Our target was a plasmid pRiA4b ORF-3 family protein from the DPANN group, possibly just one domain of it, and our binder was a nanobody of 121 residues.

The target sequence: MAKILQLKITLKDIEPKIWRRFLVSDFWTFDKLHRIIQKVMGWENYHLFEFKFGDTRIIHPDEGYLEENELDSKKIQIGQYVNKEKQKFEYVYDFGDSWEHEIVVEKITEDKIEDADKYPKCIEGERACPPEDCGGTGGYERFLEVLKTGKDPLGENPEELKEWLGDWNPETFDLKEVSKKIRK

The starting nanobody: QVQLVESGGGLVQAGGSLRLSCAASGFTVSSYSMYWYRQAPGKEREWVAAIQGYGGRTRYADSVKGRFTISRDNAKNTVYLQMNSLKPEDTAVYYCNVHIYRGGSGPTRYWGQGTQVTVSA

Here is the predicted structure of the unmutated complex.
């Protein structure tokens, strides 16, 4: 039997909230959890990340770069740190754009390990993820202002941004599309 | 069109200071997050510091926190890395990096050619 975690990930410092609800096995590593989060949020894994548990950081190490309080995400299973309902922990993606998230354990259930093709699974979410490399929360707000008004608060070229975004809608969440990505 | 040119590296004694510059062209440095990385011989490239584009928040690797400061001058379209209390383990080629949309389906990564920093004991 494996424990199945129902997690809610919420992107901080953006209103209305951008969030995803998804199911993972506690036997998996934090490296795998990172890759699943990338798929449910819609990012391309171009940047570094960390999970934070108090002073402990779980990261992807470069050779010789683990400090005393750092652990290798490829070696640590989720269940070693995440094992209680209502438990909260942090995830940061991209140390420049600094996408900070709160993850909450909503439910813990049990399932047969041989049913591995059921998981991971995204079951709900709201709003579109900020575009990769858009400049963090400030850059995201700039992009929203360009969409709303047609004017760039930095006085740059809003037409290039509009062309890139096309019909992109910041309020849209497509569960079917995310469900396809998460299984890859 | 997009170009990053690092400068300011050199030989310095342990405990000394250097300021690196990353002169950018083809984009505005305040529109995108800018990153410093470094690579010591025989090691993988490691992240050092970042400055957020719109908003200007900064973040540092634990190994340099308190010693290094990233900043920018928007008028000169240049990002800086002030390195104080340098240690021999800071010896590396330092690279400036940015990810930019230039049309198409996603961002493009740009790197400078790097500047050598050597810290002698």
């Amino acid at each position: 039997m494996a424990k199945i975690l129902q997690l809610k990930i919420t992107l901080k410092d953006i209103e209305p909230k951008i969030w995803r609800r998804f199911l993972v096995s506690d036997f998996w590593t934090f490296d795998k959890l990172h890759r699943i989060i990338q798929k449910v949020m819609g990012w391309e894994n171009y940047h570094l990340f960390e999970f934070k548990f108090g002073d402990t950081r779980i990261i992807h190490p470069d050779e010789g770069y683990l400090e005393e309080n750092e652990l290798d995400s490829k070696k640590i299973q989720i269940g070693q740190y995440v094992n209680k309902e209502k438990q909260k922990f942090e995830y940061v993606y991209d140390f420049g754009d600094s996408w900070e998230h709160e993850i909450v354990v909503e439910k813990i259930t049990e399932d047969k390990i041989e049913d591995a093709d059921k998981y991971p699974k995204c079951i709900e979410g709201e709003r579109a993820c900020p575009p990769e490399d858009c400049g963090g929360t400030g850059g995201y707000e700039r992009f929203l202002e360009v969409l709303k008004t047609g004017k760039d608060p930095l006085g740059e070229n809003p037409e290039e941004l509009k062309e890139w975004l096309g019909d992109w809608n910041p309020e849209t969440f497509d569960l079917k599309e995310v469900s396809k990505k998460i299984r890859k | 069109q997009v170009q990053l040119v690092e400068s300011g590296g050199g030989l310095v004694q342990a405990g000394g200071s250097l300021r690196l510059s990353c002169a950018a062209s083809g984009f505005t440095v305040s529109s995108y997050s800018m990153y410093w990385y470094r690579q010591a011989p025989g090691k993988e490239r490691e992240w050092v510091a970042a400055i957020q584009g719109y908003g200007g928040r900064t973040r540092y690797a634990d190994s340099v926190k308190g010693r290094f400061t990233i900043s920018r001058d928007n008028a000169k379209n240049t990002v800086y890395l002030q390195m104080n209390s340098l240690k021999p383990e800071d010896t590396a080629v330092y690279y400036c990096n940015v990810h930019i949309y230039r049309g198409g389906s996603g961002p493009t990564r740009y790197w400078g050619q790097g500047t050598q920093v050597t810290v002698s004991a």

Residues are numbered sequentially along each chain, with no antibody numbering scheme. Every structure and outcome here was predicted by computation, and none was measured.

Let's begin with how the starting design sat on this largely acidic surface. In CDR1, T28 and S31 hydrogen-bonded to the target's E156, while S33 and Y35 met the target loop from D94 to D97. In CDR2, Q52 bonded to that loop's backbone, Y54 lay against the target's G138, G139 and L154, and R59 formed a salt bridge with the target's E50.

CDR3 placed H99 against the target's H47 and D133, Y101 against W164, and R102 beside E160. The framework joined in too, with W47 resting on the target's L48 and F95, and D62 pairing with the target's R57. From there, a script chose replacements in the nanobody, and each candidate was compared with the best design so far.

## Candidate 1: G104S

With G104S, in CDR3, predicted binding was essentially unchanged. The glycine had made no lasting contact, and the serine only grazed the target's E163 and W164. Elsewhere, the binder's R59 picked up a salt bridge to the target's E100, without evident benefit. This position seemed to lie at the fringe of the interface, and we stayed with the starting design.

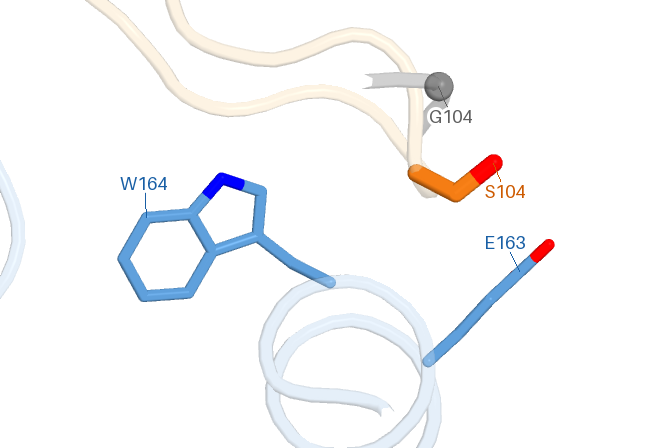
G104S near the target's E163 and W164, with the old side chain in gray, the new one in orange and target residues in blue. In every panel, a dashed line is a polar contact in that particular model; the text counts only contacts that most of the models share.

## Candidate 2: R59V

R59V, in CDR2, was predicted to bind worse. Arginine had paired with the target's E50 and lain along F95, whereas valine just brushed F95, G96 and S98. The replacement removed a positive charge from near the target's K52, but that apparently could not repay the loss of reach and of the salt bridge. It was set aside.

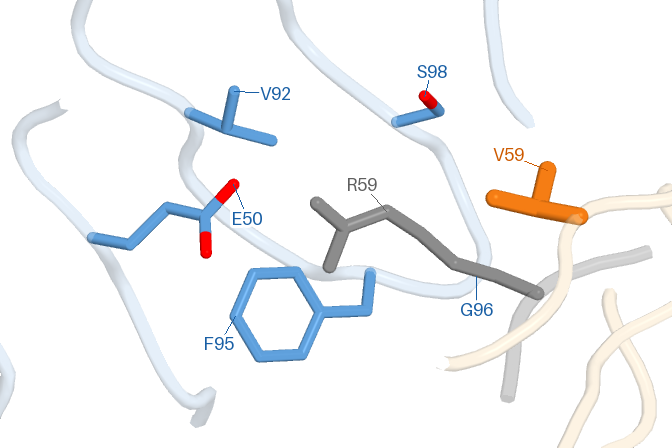
R59V with the target's E50, V92, F95, G96 and S98.

## Candidate 3: R59I and G103N

Next came R59I in CDR2 together with G103N in CDR3, a large predicted loss. The complex could not be modelled reliably, so we had no new contacts to read. Isoleucine, like valine, cannot form the salt bridge to the target's E50. G103 had no stable contact, though its flexibility may have mattered to the loop. We could not divide the blame, and kept neither.

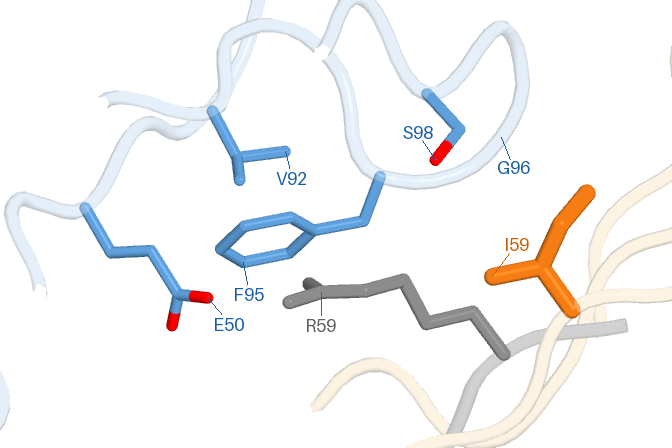
R59I with the target's E50, V92, F95, G96 and S98.

## Candidate 4: S33K

S33K, in CDR1, made a far poorer predicted binder, with no dependable placement on the target. Serine had nestled against the target's G96 and hydrogen-bonded to both the side chain and backbone of D97. You might expect lysine to suit a nearby aspartate, but there was probably too little room for it so close to the loop. Serine stayed.

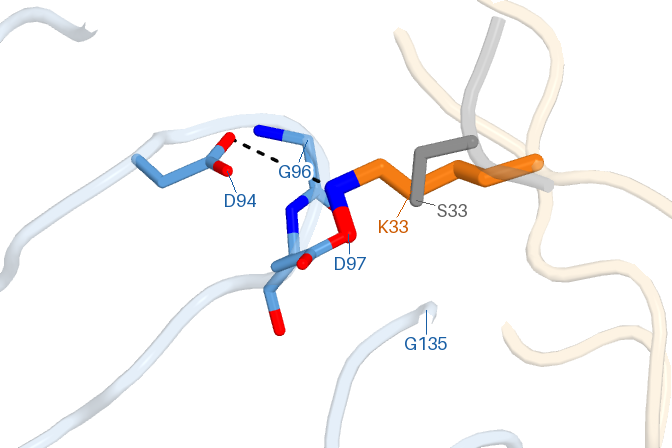
S33K with the target's D94, G96, D97 and G135.

## Candidate 5: S33L

At the same CDR1 position, S33L was inferior by the score. Leucine touched the target's G96, D97 and G135, but could not replace serine's hydrogen bonds. The binder's S31 and Y54 found new contacts, while its Y35 lost the bond to the target's D94 and its R59 lost the bridge to E50. Extra bulk here seemed to shift the surrounding interface, and this replacement was dropped too.

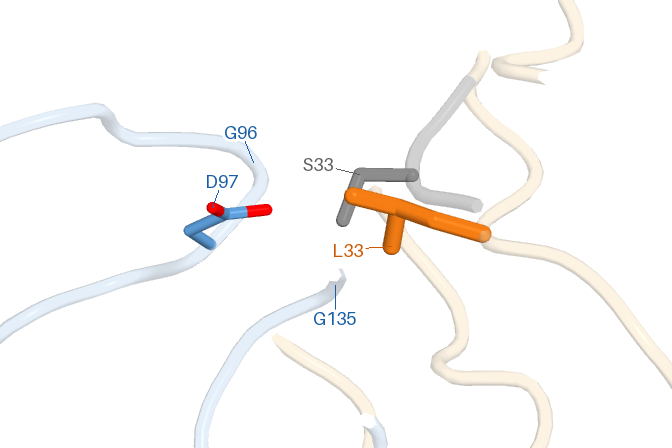
S33L with the target's G96, D97 and G135.

## Candidate 6: G55Y

G55Y, in CDR2, brought a large predicted gain. Glycine had offered no steady contact. The tyrosine ring settled against T137 and G138 at the start of a target helix, and the residue hydrogen-bonded to E141. A glycine leaves a helix surface open to a flat ring, which plausibly explains the fit.

Nearby, the binder's Q52 drew against the target's G96 and D97, and its R59 bonded to S98 and no longer sat close to K52. This became the best design so far, and Y55 was carried forward.

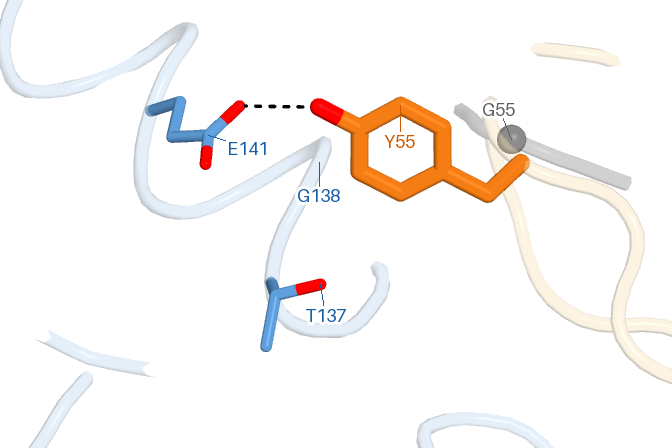
G55Y with the target's T137, G138 and E141.

## Candidate 7: R59K

With R59K, back in CDR2, predicted binding was sharply reduced. In the best design so far, arginine bridged to the target's E50 and E100, bonded to S98 and lay on F95. Lysine held on to E50 and F95 but let the others go, and the binder's H99 lost its hydrogen bond to the target's D133. So charge alone was apparently not enough. Arginine's broad guanidinium group can serve several partners at once, and we retained it.

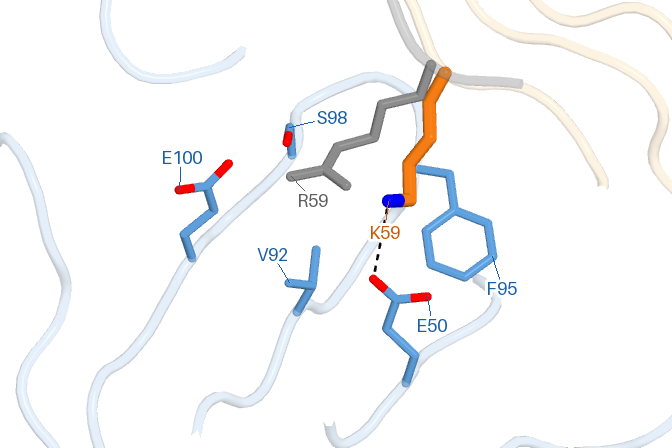
R59K with the target's E50, V92, F95, S98 and E100.

## Candidate 8: A50Q

A50Q, at the base of CDR2, was predicted to bind much worse. Alanine had only skimmed the target's F95 and G96, and with glutamine no trustworthy complex emerged. A light contact need not mean spare room: the longer side chain may have crowded the target loop or its own neighbors. Alanine remained.

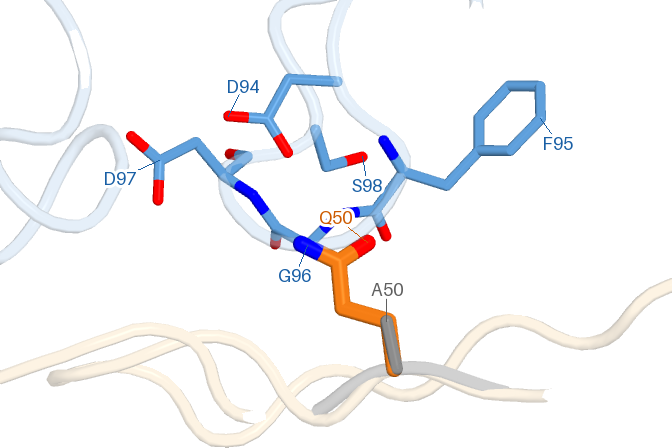
A50Q laid onto the earlier design's pose, with the target's D94, F95, G96, D97 and S98.

## Candidate 9: Y55R and Y101R

Pairing Y55R in CDR2 with Y101R in CDR3 gave a predicted loss. R55 made a salt bridge to the target's E141 and still touched G138, but gave up T137. R101 stayed against the target's W164 and added a backbone hydrogen bond, while the binder's R102 lost its bridge to E160. Perhaps rings fitted these surfaces better than flexible charged chains, though we could not tell which replacement cost more. Neither went forward.

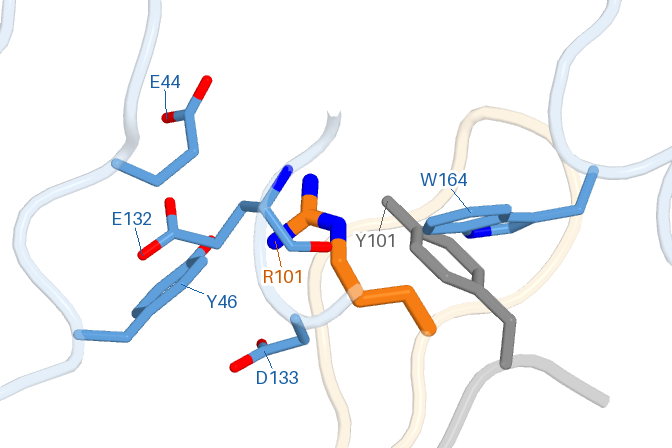
Y101R with the target's E44, Y46, E132, D133 and W164.

## Candidate 10: S31R and Y101F

The combination of S31R in CDR1 and Y101F in CDR3 was far inferior by the score, and its position on the target was uncertain. S31 had hydrogen-bonded to the target's E156, and Y101 had rested on W164. Phenylalanine removes only a hydroxyl, while arginine adds much length and a charge, so S31R was the likelier culprit, although it was not tested alone. The pair was discarded.

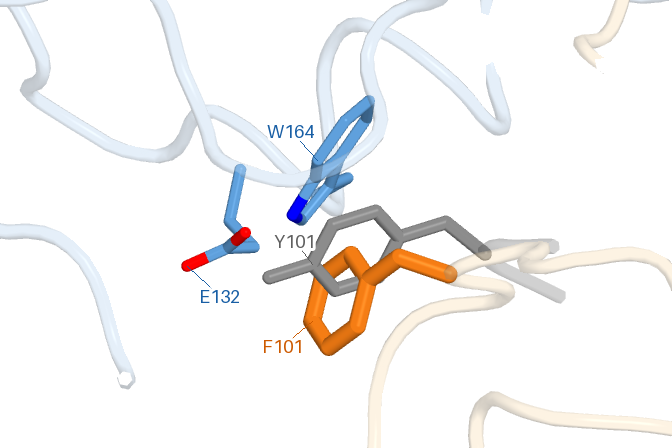
Y101F laid onto the earlier design's pose, with the target's E132 and W164.

## Candidate 11: G103E

For G103E, in CDR3, predicted binding fell steeply, and the model gave no reliable arrangement. By this stage, the backbone of G103 was hydrogen-bonding to the target's E160. Glutamate would bring a negative charge toward E160 and E163, and might also restrict a backbone shape that glycine allowed. We kept the glycine.

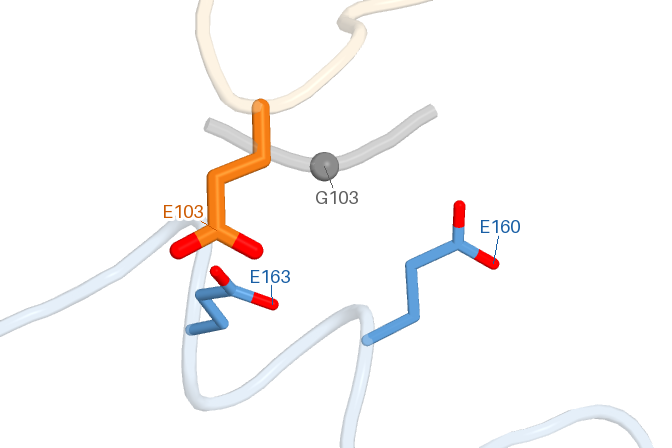
G103E laid onto the earlier design's pose, with the target's E160 and E163.

## Candidate 12: A50L and Y54T

A50L and Y54T, both in CDR2, together made a much poorer predicted binder, with no credible docking. Leucine added bulk beside the target's F95 and G96, where glutamine had already fared badly. Threonine removed the ring that had covered the target's G138 and L154. Either could have been responsible, and both were left behind.

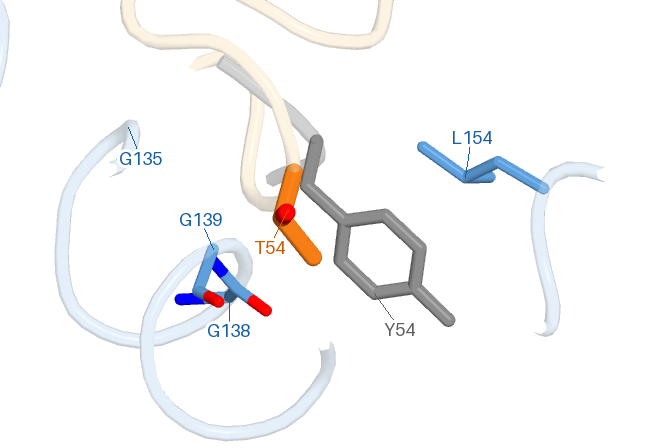
Y54T laid onto the earlier design's pose, with the target's G135, G138, G139 and L154.

## Candidate 13: R57K and Y101F

With R57K in CDR2 and Y101F in CDR3, predicted binding was improved. The binder's K57 preserved the salt bridge that its arginine had made to the target's E100, and F101 still leaned on W164. The visible addition lay elsewhere, as the binder's Y54 met the target's R142.

These contacts did little to explain the gain, and neither replacement could claim it alone. The result did strengthen the suspicion against S31R in candidate 10. Both replacements joined Y55 in the best design so far.

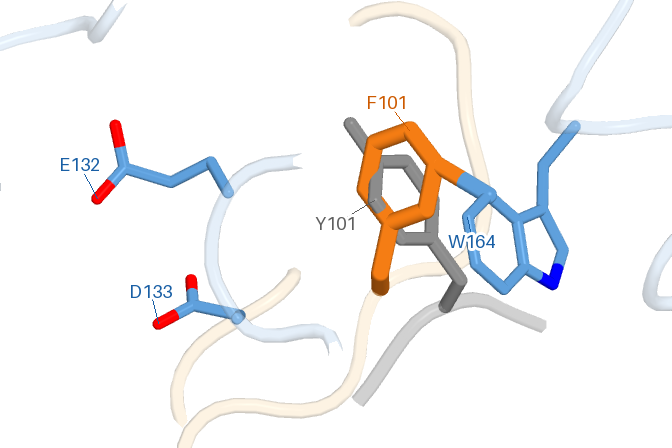
Y101F with the target's E132, D133 and W164.

## Candidate 14: S33D and Y55P

S33D in CDR1 came with Y55P in CDR2, and the pair was predicted to bind far worse, without a convincing complex. Aspartate would put a negative charge where serine had bonded to the target's D97. Proline would stiffen CDR2 and remove the ring and hydrogen bond that had engaged the target's T137, G138 and E141. Both were plausible causes, and neither was kept.

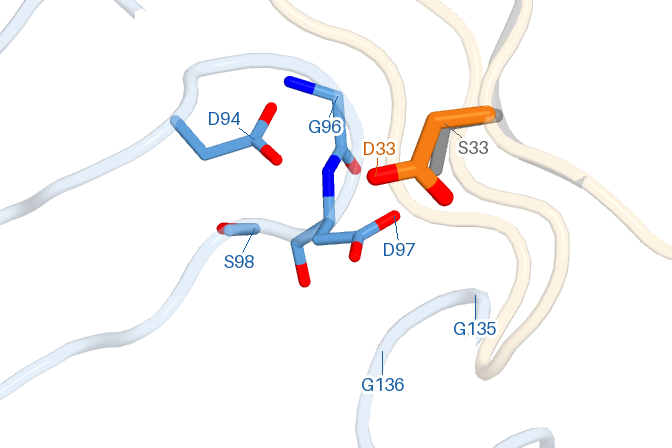
S33D laid onto the earlier design's pose, with the target's D94, G96, D97, S98, G135 and G136.

## Candidate 15: K57N

K57N, in CDR2, produced a large predicted loss and left the binding geometry unresolved. Lysine, like arginine before it, had formed a salt bridge with the target's E100. Asparagine is shorter and neutral, which suggests that this position needed a long, positive side chain. Lysine stayed in place.

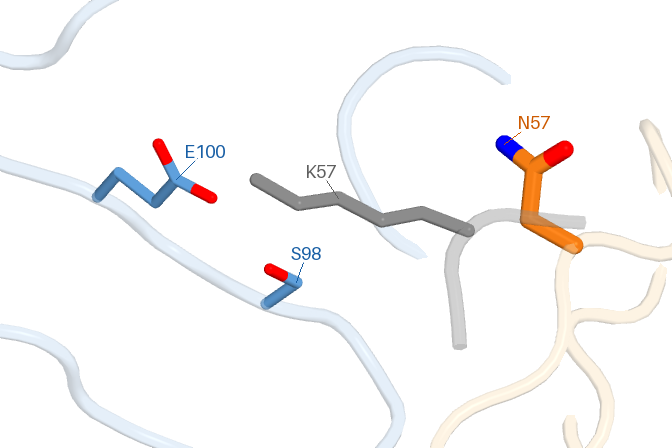
K57N with the target's S98 and E100.

## Candidate 16: S31T

S31T, in CDR1, was superior by the score. Threonine kept serine's hydrogen bond to the target's E156 and added contact with L154, presumably through its extra methyl group. Over in CDR3, F101 now also touched the target's P131, F143 and L161. A small addition may thus have helped seat the nanobody more snugly, and we carried it forward.

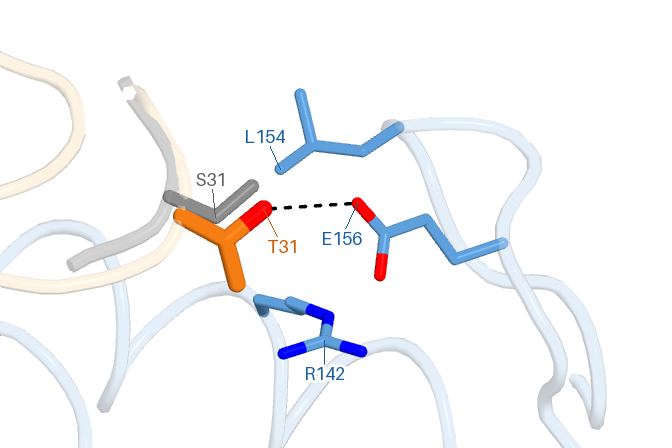
S31T with the target's R142, L154 and E156.

## The design and its target

That candidate was the best overall, carrying S31T, G55Y, R57K and Y101F. It was predicted to bind far better than the starting design, and its interface was modelled with confidence.

The final nanobody: QVQLVESGGGLVQAGGSLRLSCAASGFTVSTYSMYWYRQAPGKEREWVAAIQGYYGKTRYADSVKGRFTISRDNAKNTVYLQMNSLKPEDTAVYYCNVHIFRGGSGPTRYWGQGTQVTVSA

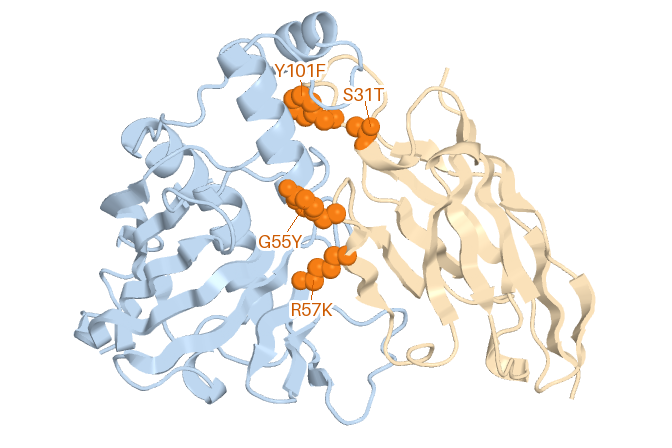
The whole final complex, with the target in pale blue, the binder in pale orange and side chains that differ from the start as orange spheres.

So what did this target want? At its loop from D94 to S98, the predictions favored a close fit, with small side chains at the binder's S33 and A50 and hydrogen bonds from S33, Y35 and Q52. Around the target's E100, they favored long positive side chains: lysine or arginine at binder position 57, and specifically arginine at 59, which also reached F95 and S98.

On the target's helices, they favored rings. The binder's Y54 and Y55 covered the stretch from G138 to R142, and its F101 sat among P131, F143, L161, W164 and L165. At binder position 31, they favored threonine, which could bond to the target's E156 while touching L154.

The predictions argued against bulk at binder positions 33 and 50, against losing the positive charge at 57 or the arginine at 59, and against glutamate at 103. Although the surface was acidic, no candidate that added a positive charge was predicted to bind better, so fit appeared to matter at least as much as charge.